# Designing a minibinder against phosphopantetheine adenylyltransferase

Target sequence: MNAIYPGSFDPITNGHLDIARRALSLFDGLTVLIAKNPRKAGLFTIEERTALILGAFDHDPRVKVDSFEGLLVDYARSANANLVIRGLRAVADFEYEFQMANMNRHLYPSMETAFLMTGADFYVSSSLVREVSALGGNIDDLVPPGVAAALREKVAKRSG

Starting binder sequence: EEWKKSFIKFLKLLLEYQESNDEKEKDKIYDKIEEVLEEQGVPAERFYNSLANSEELKKVIKEFIKELEQ

Modelled complex:
């Protein structure tokens, strides 16, 4: 059984990696689905995010990367996929995730959402990573090494 | 209860986004959605794949608002 793991991954973080690896311990394969922001450009291009994700998994053949701009249920339906993975960071976002999963189930009744809890690790969002990086903060503990290097390069170009 | 008020606000903004035909208006609505989600500590990326126009989605949003306001 293959699962879809949607997110912006702009960039992929150690929290994303933890959830994805836990999903791979339960399922045969994982599609990391890059959600495009239709209104604003991201920090990394889709091509850059794809390369960073594949690199973070050491090109594990069980991991595929795709991107989609549109409704998640339409992607899942077109891919004949019935399982979506979501990570939960905190109690506060559970209610939103529960309601969003129910709305998606109304649209595509065959779709199931599995929630994976962060273990003892803190889940840090891509937006927080981008913010800390832009302010010159240390992000080495928050992202894979390749991503840290890429973030430093982006910040150096934008602050120049 | 605070999450419910916030989520209803989010859904109403999402419905406004779905109903708008003006790109400038959509940008403003999008910014308000991000603000609501940030106030609750919810990652904004949660709604990226709910922004495409869909008559079916609009119907579901309206149903959810009605249920939550009961």
């Amino acid at each position: 059984m293959n699962a879809i793991y949607p997110g912006s991954f702009d960039p992929i973080t150690n929290g994303h990696l933890d959830i994805a690896r836990r999903a791979l311990s339960l399922f045969d394969g994982l599609t990391v689905l890059i959600a495009k922001n239709p209104r604003k450009a991201g920090l990394f291009t889709i091509e850059e995010r794809t390369a960073l994700i594949l690199g973070a998994f050491d090109h594990d053949p069980r991991v595929k990367v795709d991107s989609f701009e549109g409704l998640l249920v339409d992607y899942a339906r077109s891919a004949n996929a019935n399982l979506v993975i979501r990570g939960l960071r905190a109690v506060a976002d559970f209610e939103y995730e529960f309601q969003m999963a129910n709305m998606n189930r109304h649209l595509y009744p065959s779709m199931e959402t599995a929630f994976l809890m962060t273990g003892a690790d803190f889940y840090v969002s891509s937006s927080l990573v981008r913010e800390v990086s832009a302010l010159g903060g240390n992000i080495d503990d928050l992202v894979p090494p390749g991503v840290a290097a890429a973030l430093r390069e982006k910040v150096a170009k934008r602050s120049g | 209860e605070e999450w419910k008020k916030s989520f209803i606000k989010f859904l109403k903004l999402l419905l406004e986004y779905q109903e708008s035909n003006d790109e400038k208006e959509k940008d403003k609505i999008y910014d308000k959605i991000e603000e609501v989600l940030e106030e609750q500590g919810v990652p904004a990326e949660r709604f990226y794949n709910s922004l495409a126009n869909s008559e079916e989605l609009k119907k579901v949003i309206k149903e959810f608002i009605k249920e939550l306001e009961q």

The target is bacterial phosphopantetheine adenylyltransferase, an enzyme of coenzyme A biosynthesis. Our 70-residue, four-helix binder meets it along a helical stretch from Glu95 to Leu107 and at nearby loops carrying Asn37, Arg39, Lys40, Leu71 and Arg89.

Every structure and binding outcome here is computed, not measured. Each step mutates the incumbent, the best binder so far, and is judged against it.

## Step 1: Positions 10, 17 and 45

Is a variant with methionine in place of Phe10, aspartate in place of Tyr17 and leucine in place of Glu45 worth synthesizing for tighter binding?

Prediction: No, it probably binds far worse.

In the incumbent, Phe10 rests against the target's Tyr96 and Met100, Tyr17 lies against its Arg39, and Glu45 hydrogen-bonds to its Ser8. The variant cannot be placed reliably on the target, so its contacts are unknown and no single mutation can be blamed.

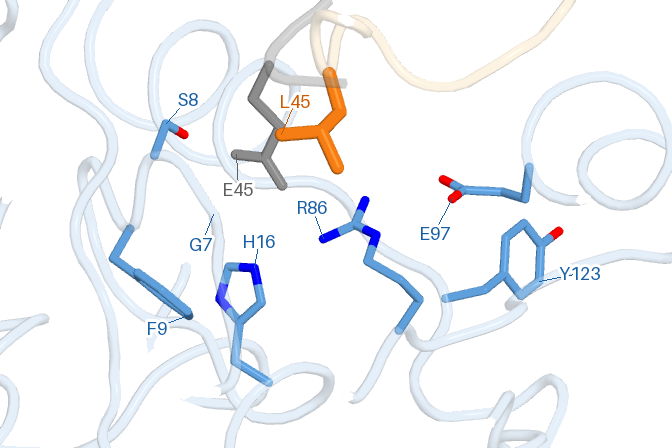
Leucine in place of Glu45 near the target's Ser8, Arg86 and Glu97, with the old side chain gray, the new one orange and target residues blue. Each close-up shows one of several predicted models, with close polar atoms joined by dashes; only those that persist from model to model count as bonds in the text.

## Step 2: Position 26

How does tyrosine in place of Lys26 look for binding?

Prediction: Poor; binding deteriorates.

This helix 2 lysine only grazes the target's Arg39, while tyrosine packs against it. Elsewhere, binder Tyr48 gains the target's Ser8 but loses Ala35 and Lys36, and binder Asn49 also loses Ala35. The ring may nudge the binder into a poorer overall fit. The starting design stays.

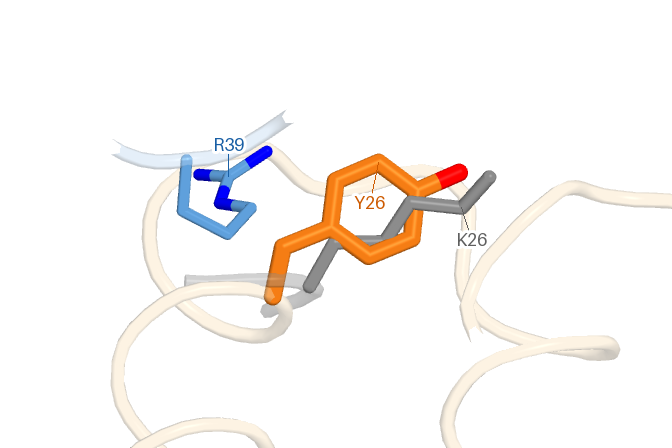
Tyrosine in place of Lys26, beside the target's Arg39.

## Step 3: Position 42

Plainly put, does isoleucine in place of Val42 help or harm binding?

Prediction: It helps.

Both residues pack against the target's Tyr96 from the loop between helices 2 and 3, and isoleucine's extra carbon may fill the space more snugly. Three other binder residues gain contacts: Arg46 makes a backbone hydrogen bond with the target's Arg86, Phe47 meets its Glu97, and Ile61 reaches its Met103. Ile42 is carried forward.

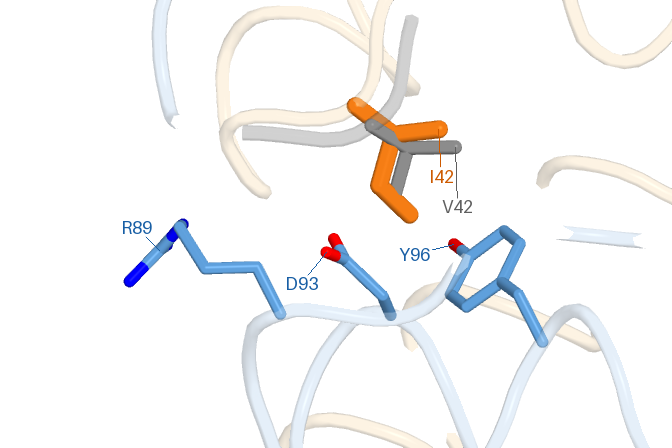
Isoleucine in place of Val42, with the target's Arg89, Asp93 and Tyr96.

## Step 4: Position 34

What happens to affinity with methionine in place of Glu34?

Prediction: Affinity falls.

Glu34, on helix 2, forms a salt bridge with the target's Lys40. Uncharged methionine finds no lasting partner, and binder Asp31 loses its own bridge to that lysine. Binder Arg46 gains a bridge to the target's Asp93, but losing both acidic partners of Lys40 seems to matter more. Glu34 stays.

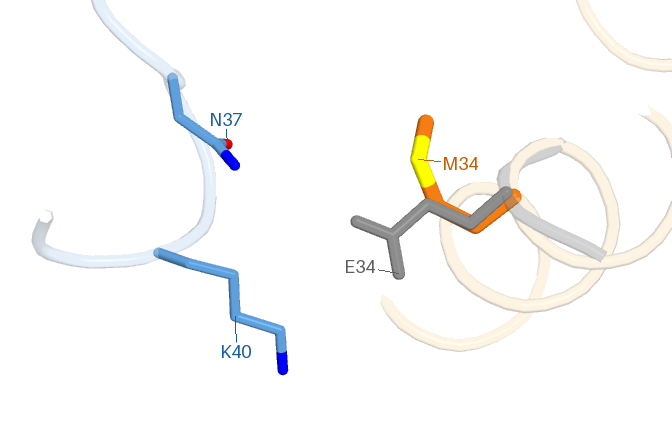
Methionine in place of Glu34, near the target's Asn37 and Lys40.

## Step 5: Position 48

Which direction does binding move with leucine in place of Tyr48?

Prediction: Nowhere; it stays about flat.

From helix 3, Tyr48 covers the target's Ser8 and its loop from Ala35 to Pro38, hydrogen-bonding to Asn37. Leucine holds none of these contacts. The contacts don't explain so mild a result, which suggests the ring contributes less than it appears to. The incumbent keeps Tyr48.

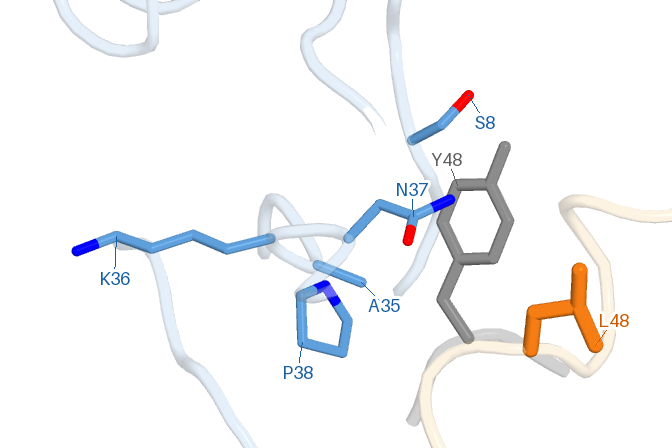
Leucine in place of Tyr48, with the target's Ser8 and Ala35 through Pro38.

## Step 6: Position 47

Is tyrosine in place of Phe47 likely to make the binder stickier?

Prediction: Yes, likely stickier.

Phe47, on helix 3, packs against the target's Tyr96, Glu97 and Met100. Tyrosine keeps all three and adds a hydrogen bond to Glu97, though binder Ile61 slips off the target's Met103. A hydroxyl is a natural partner for a carboxylate, and gaining one without giving up the ring probably explains the benefit. Tyr47 joins Ile42 in the incumbent.

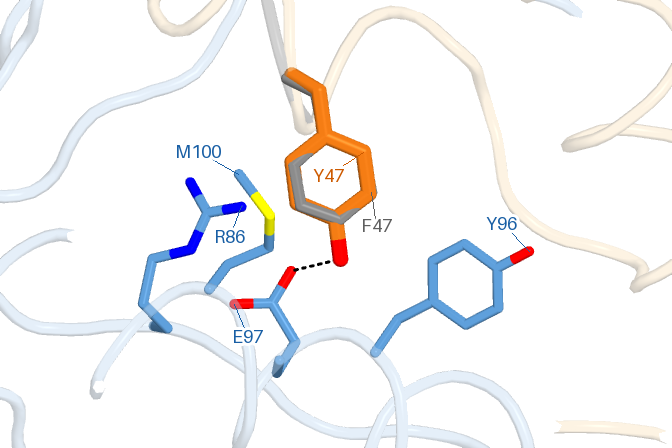
Tyrosine in place of Phe47, among the target's Arg86, Tyr96, Glu97 and Met100.

## Step 7: Positions 7, 11 and 52

If tighter binding is the goal, should we make the variant with lysine in place of Phe7, isoleucine in place of Leu11 and phenylalanine in place of Ala52?

Prediction: No, it probably binds worse.

On helix 1, Lys7 gains a salt bridge to the target's Glu95 and keeps Tyr96, but gives up phenylalanine's packing on Gln99 and Met100. Ile11 adds the target's Gln99 to its Met103 contact, and loop residue Phe52 spreads from Gly70 and Leu71 to Pro38 and Glu69. The lost aromatic packing may outweigh these gains, though the three effects can't be separated. None is kept.

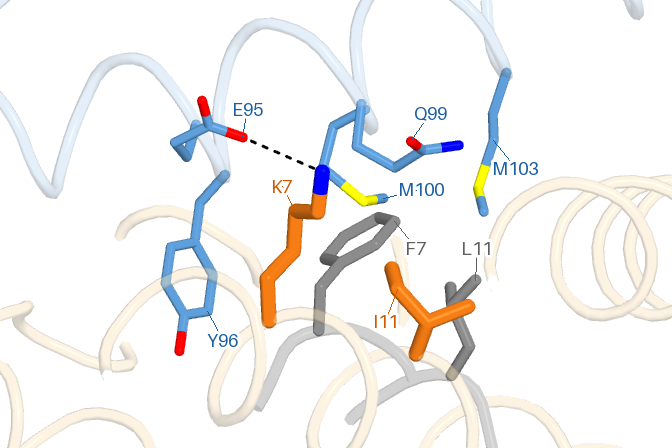
Lysine in place of Phe7 and isoleucine in place of Leu11, facing the target's Glu95, Tyr96, Gln99, Met100 and Met103.

## Step 8: Positions 7, 17 and 43

How do glutamine in place of Phe7, glutamine in place of Tyr17 and aspartate in place of Pro43 look for binding?

Prediction: Very poor; binding deteriorates sharply.

Gln7 only brushes the target helix, and the hydrogen bonds from binder positions 6 and 7 to the target's Tyr96 vanish. Gln17 lets go of the target's Arg39, while Asp43 skims the Arg89 that proline packed against. Two rings and a rigid loop residue go at once, so the cause is unclear. The incumbent stands.

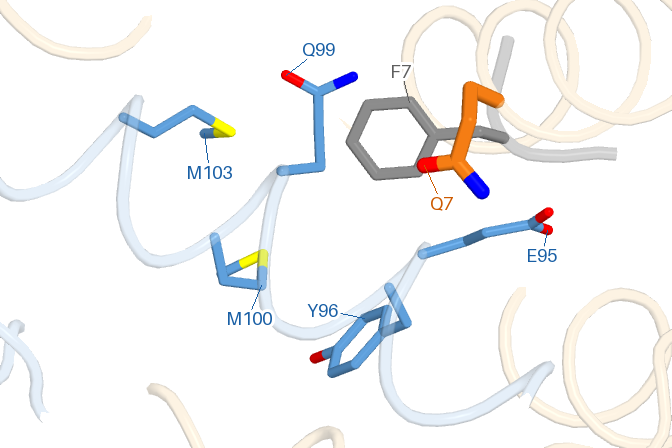
Glutamine in place of Phe7, opposite the target's Glu95, Tyr96, Gln99 and Met100.

## Step 9: Position 40

Does methionine in place of Gln40 help or harm binding?

Prediction: It harms it badly.

Gln40, at the end of helix 2, packs against the target's Tyr96. Methionine leaves that ring and makes only glancing contact with the target's Ala92. Binder Ser6 and Phe7 also lose their hydrogen bonds to Tyr96, so the polar glutamine may help organize the pocket around it. Gln40 stays.

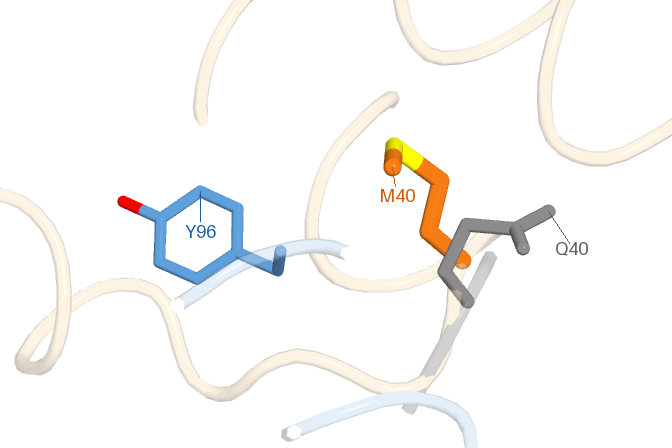
Methionine in place of Gln40, near the target's Tyr96.

## Step 10: Position 48

What happens to affinity with isoleucine in place of Tyr48?

Prediction: Affinity falls.

Of tyrosine's contacts, isoleucine retains only packing on the target's Asn37. Binder Asn49 loses its hydrogen bonds to the target's Gly70 and Leu72, and binder Asp31 loses its bridge to Lys40. Since leucine was tolerated in step 5, the missing ring is an unlikely sole cause. Isoleucine branches next to the backbone and may sit less comfortably in helix 3. Tyr48 remains.

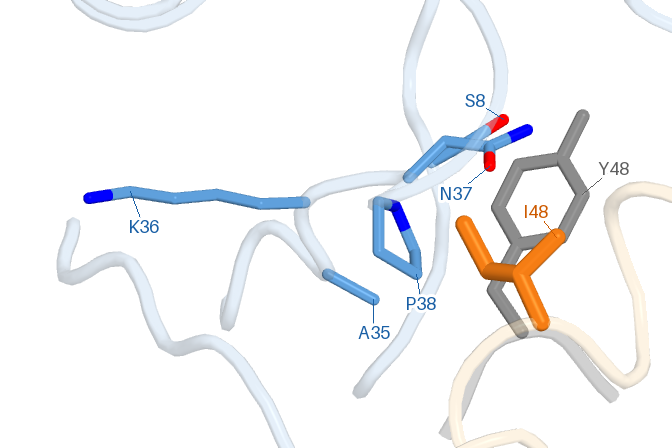
Isoleucine in place of Tyr48, with the target's Ser8 and Ala35 through Pro38.

## Step 11: Positions 29, 57 and 63

Which way does binding move with valine in place of Ile29, phenylalanine in place of Leu57 and methionine in place of Glu63?

Prediction: Upward.

Position 29 has no persistent target contact in either form. On helix 4, Leu57 reaches only the target's Leu71, whereas phenylalanine spans Leu71, Met103 and Leu107. Met63 packs on the target's His106, which glutamate hardly reached. Broader nonpolar coverage plausibly outweighs binder Asn49 losing the target's Leu72, but the credit belongs to the set. All three are carried forward.

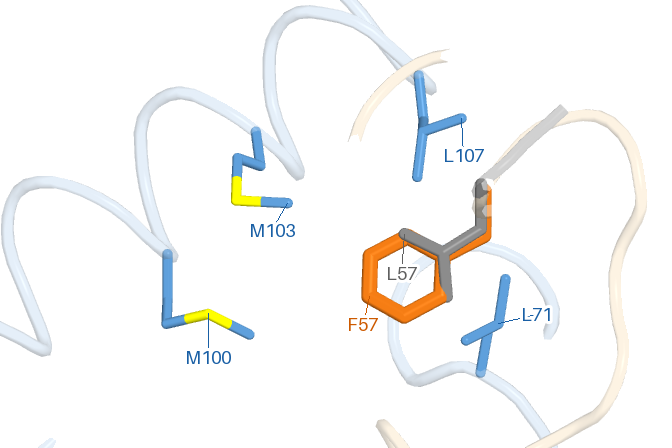
Phenylalanine in place of Leu57, with the target's Leu71, Met100, Met103 and Leu107.

## Step 12: Position 61

Is valine in place of Ile61 likely to make the binder stickier?

Prediction: No, binding is likely unchanged.

Both side chains pack on the target's Met103 from helix 4, so the extra carbon seems dispensable. Binder Glu45 loses a salt bridge to the target's Arg130 at no evident cost. The incumbent keeps Ile61.

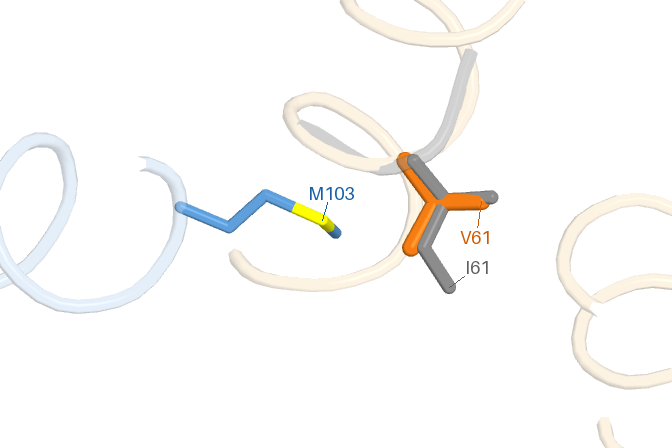
Valine in place of Ile61, beside the target's Met103.

## Step 13: Position 41

Is the variant with tryptophan in place of Gly41 worth synthesizing for tighter binding?

Prediction: No, it probably binds worse.

The backbone of Gly41 hydrogen-bonds to the target's Arg89. Tryptophan loses that bond and settles on nothing else, although binder Pro43 picks up packing on Arg89. Glycine can adopt backbone angles that strain other residues, and this loop may depend on that freedom. Gly41 stays.

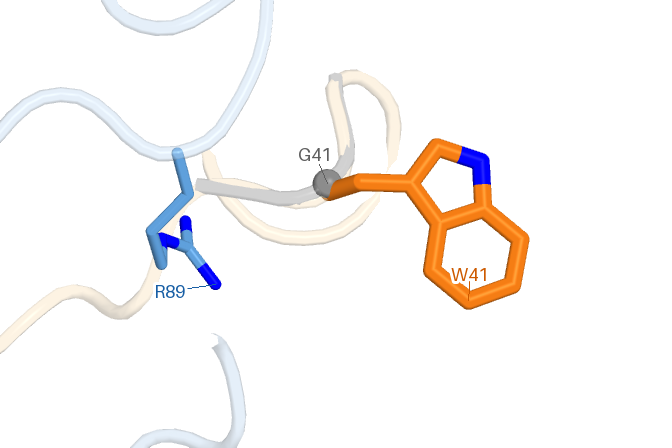
Tryptophan in place of Gly41, near the target's Arg89.

## Step 14: Positions 26, 56 and 57

How do tyrosine in place of Lys26, methionine in place of Glu56 and tyrosine in place of Phe57 look for binding?

Prediction: Poor; binding deteriorates.

Tyr26 packs on the target's Arg39, as the incumbent's lysine now does. Met56 firms up a faint contact with the target's Leu107, while Tyr57 keeps Leu71 and Leu107 but loses Met103. A hydroxyl may be unwelcome in that nonpolar patch, but Tyr26 was unfavorable alone in step 2 and could account for the decline. All three are dropped.

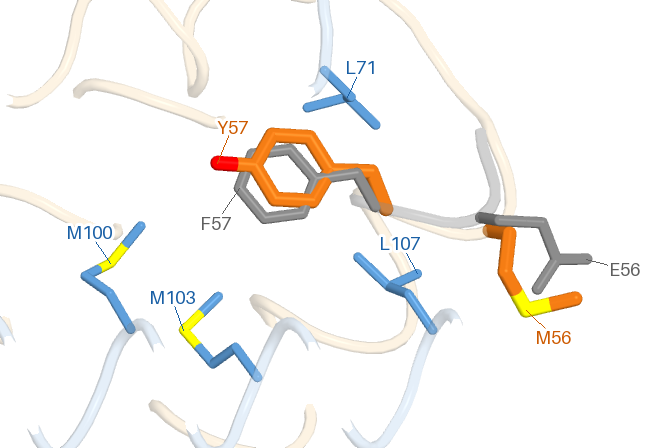
Tyrosine in place of Phe57 and methionine in place of Glu56, with the target's Leu71, Met100, Met103 and Leu107.

## Step 15: Position 31

Does glutamine in place of Asp31 help or harm binding?

Prediction: Neither, really.

Neutral glutamine gives up this helix 2 salt bridge to the target's Lys40 and forms nothing stable instead. Binder Glu34 still pairs with the lysine, so comparison with step 4 suggests that one acidic partner is enough. The incumbent keeps Asp31.

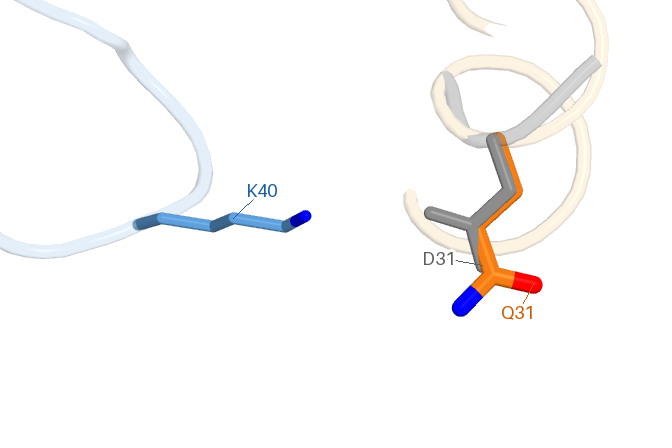
Glutamine in place of Asp31, near the target's Lys40.

## Step 16: Positions 34, 47 and 60

What happens to affinity with aspartate in place of Glu34, serine in place of Tyr47 and tyrosine in place of Val60?

Prediction: Affinity falls steeply.

No trustworthy bound structure emerges, so explanations are tentative. Aspartate shortens the reach toward the target's Lys40, serine removes the ring against its Tyr96, Glu97 and Met100, and tyrosine may crowd valine's spot on its Met103, His106 and Leu107. The incumbent stands.

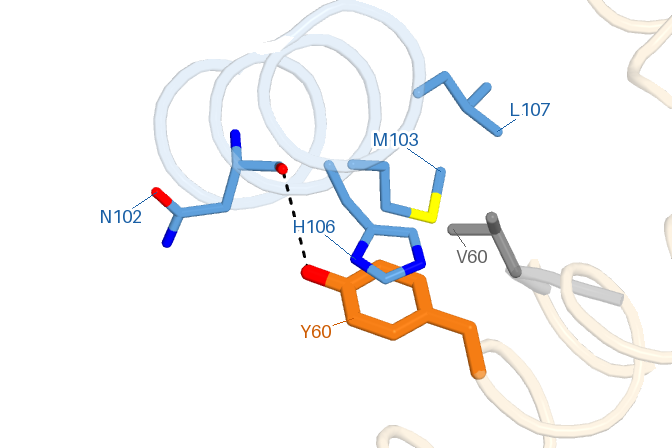
Tyrosine in place of Val60, facing the target's Asn102, Met103, His106 and Leu107.

## The final design

The best design comes from step 11 and carries Val29, Ile42, Tyr47, Phe57 and Met63. It is predicted to bind far better than the start, with a confidently modelled interface.

Final sequence: EEWKKSFIKFLKLLLEYQESNDEKEKDKVYDKIEEVLEEQGIPAERYYNSLANSEEFKKVIKMFIKELEQ

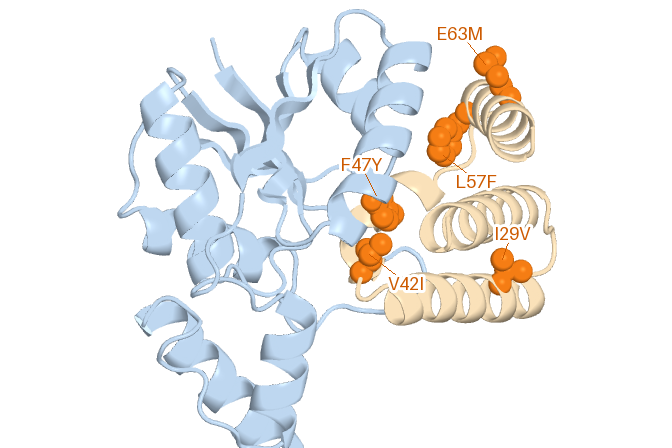
The final complex, with the target pale blue, the binder pale orange and the side chains that differ from the start as orange spheres.

## What this target wants

The predictions favor a well-formed pocket around the target's Tyr96. On the binder, that means isoleucine at 42, glutamine at 40, the hydrogen bonds from Ser6 and Phe7, and tyrosine at 47, which also bonds to the target's Glu97. Rings at binder positions 7 and 17 look worth keeping, though they were only replaced alongside other mutations.

The target's Leu71, Met103, His106 and Leu107 appear to favor nonpolar cover from helix 4, supplied by Phe57, Val60 and Met63, with isoleucine or valine at 61. Its Lys40 favors an acidic partner, with binder Glu34 seemingly more important than Asp31.

The predictions argue against methionine at binder positions 34 or 40, tyrosine at 26, tryptophan in place of Gly41, and isoleucine at 48, where tyrosine or leucine will do.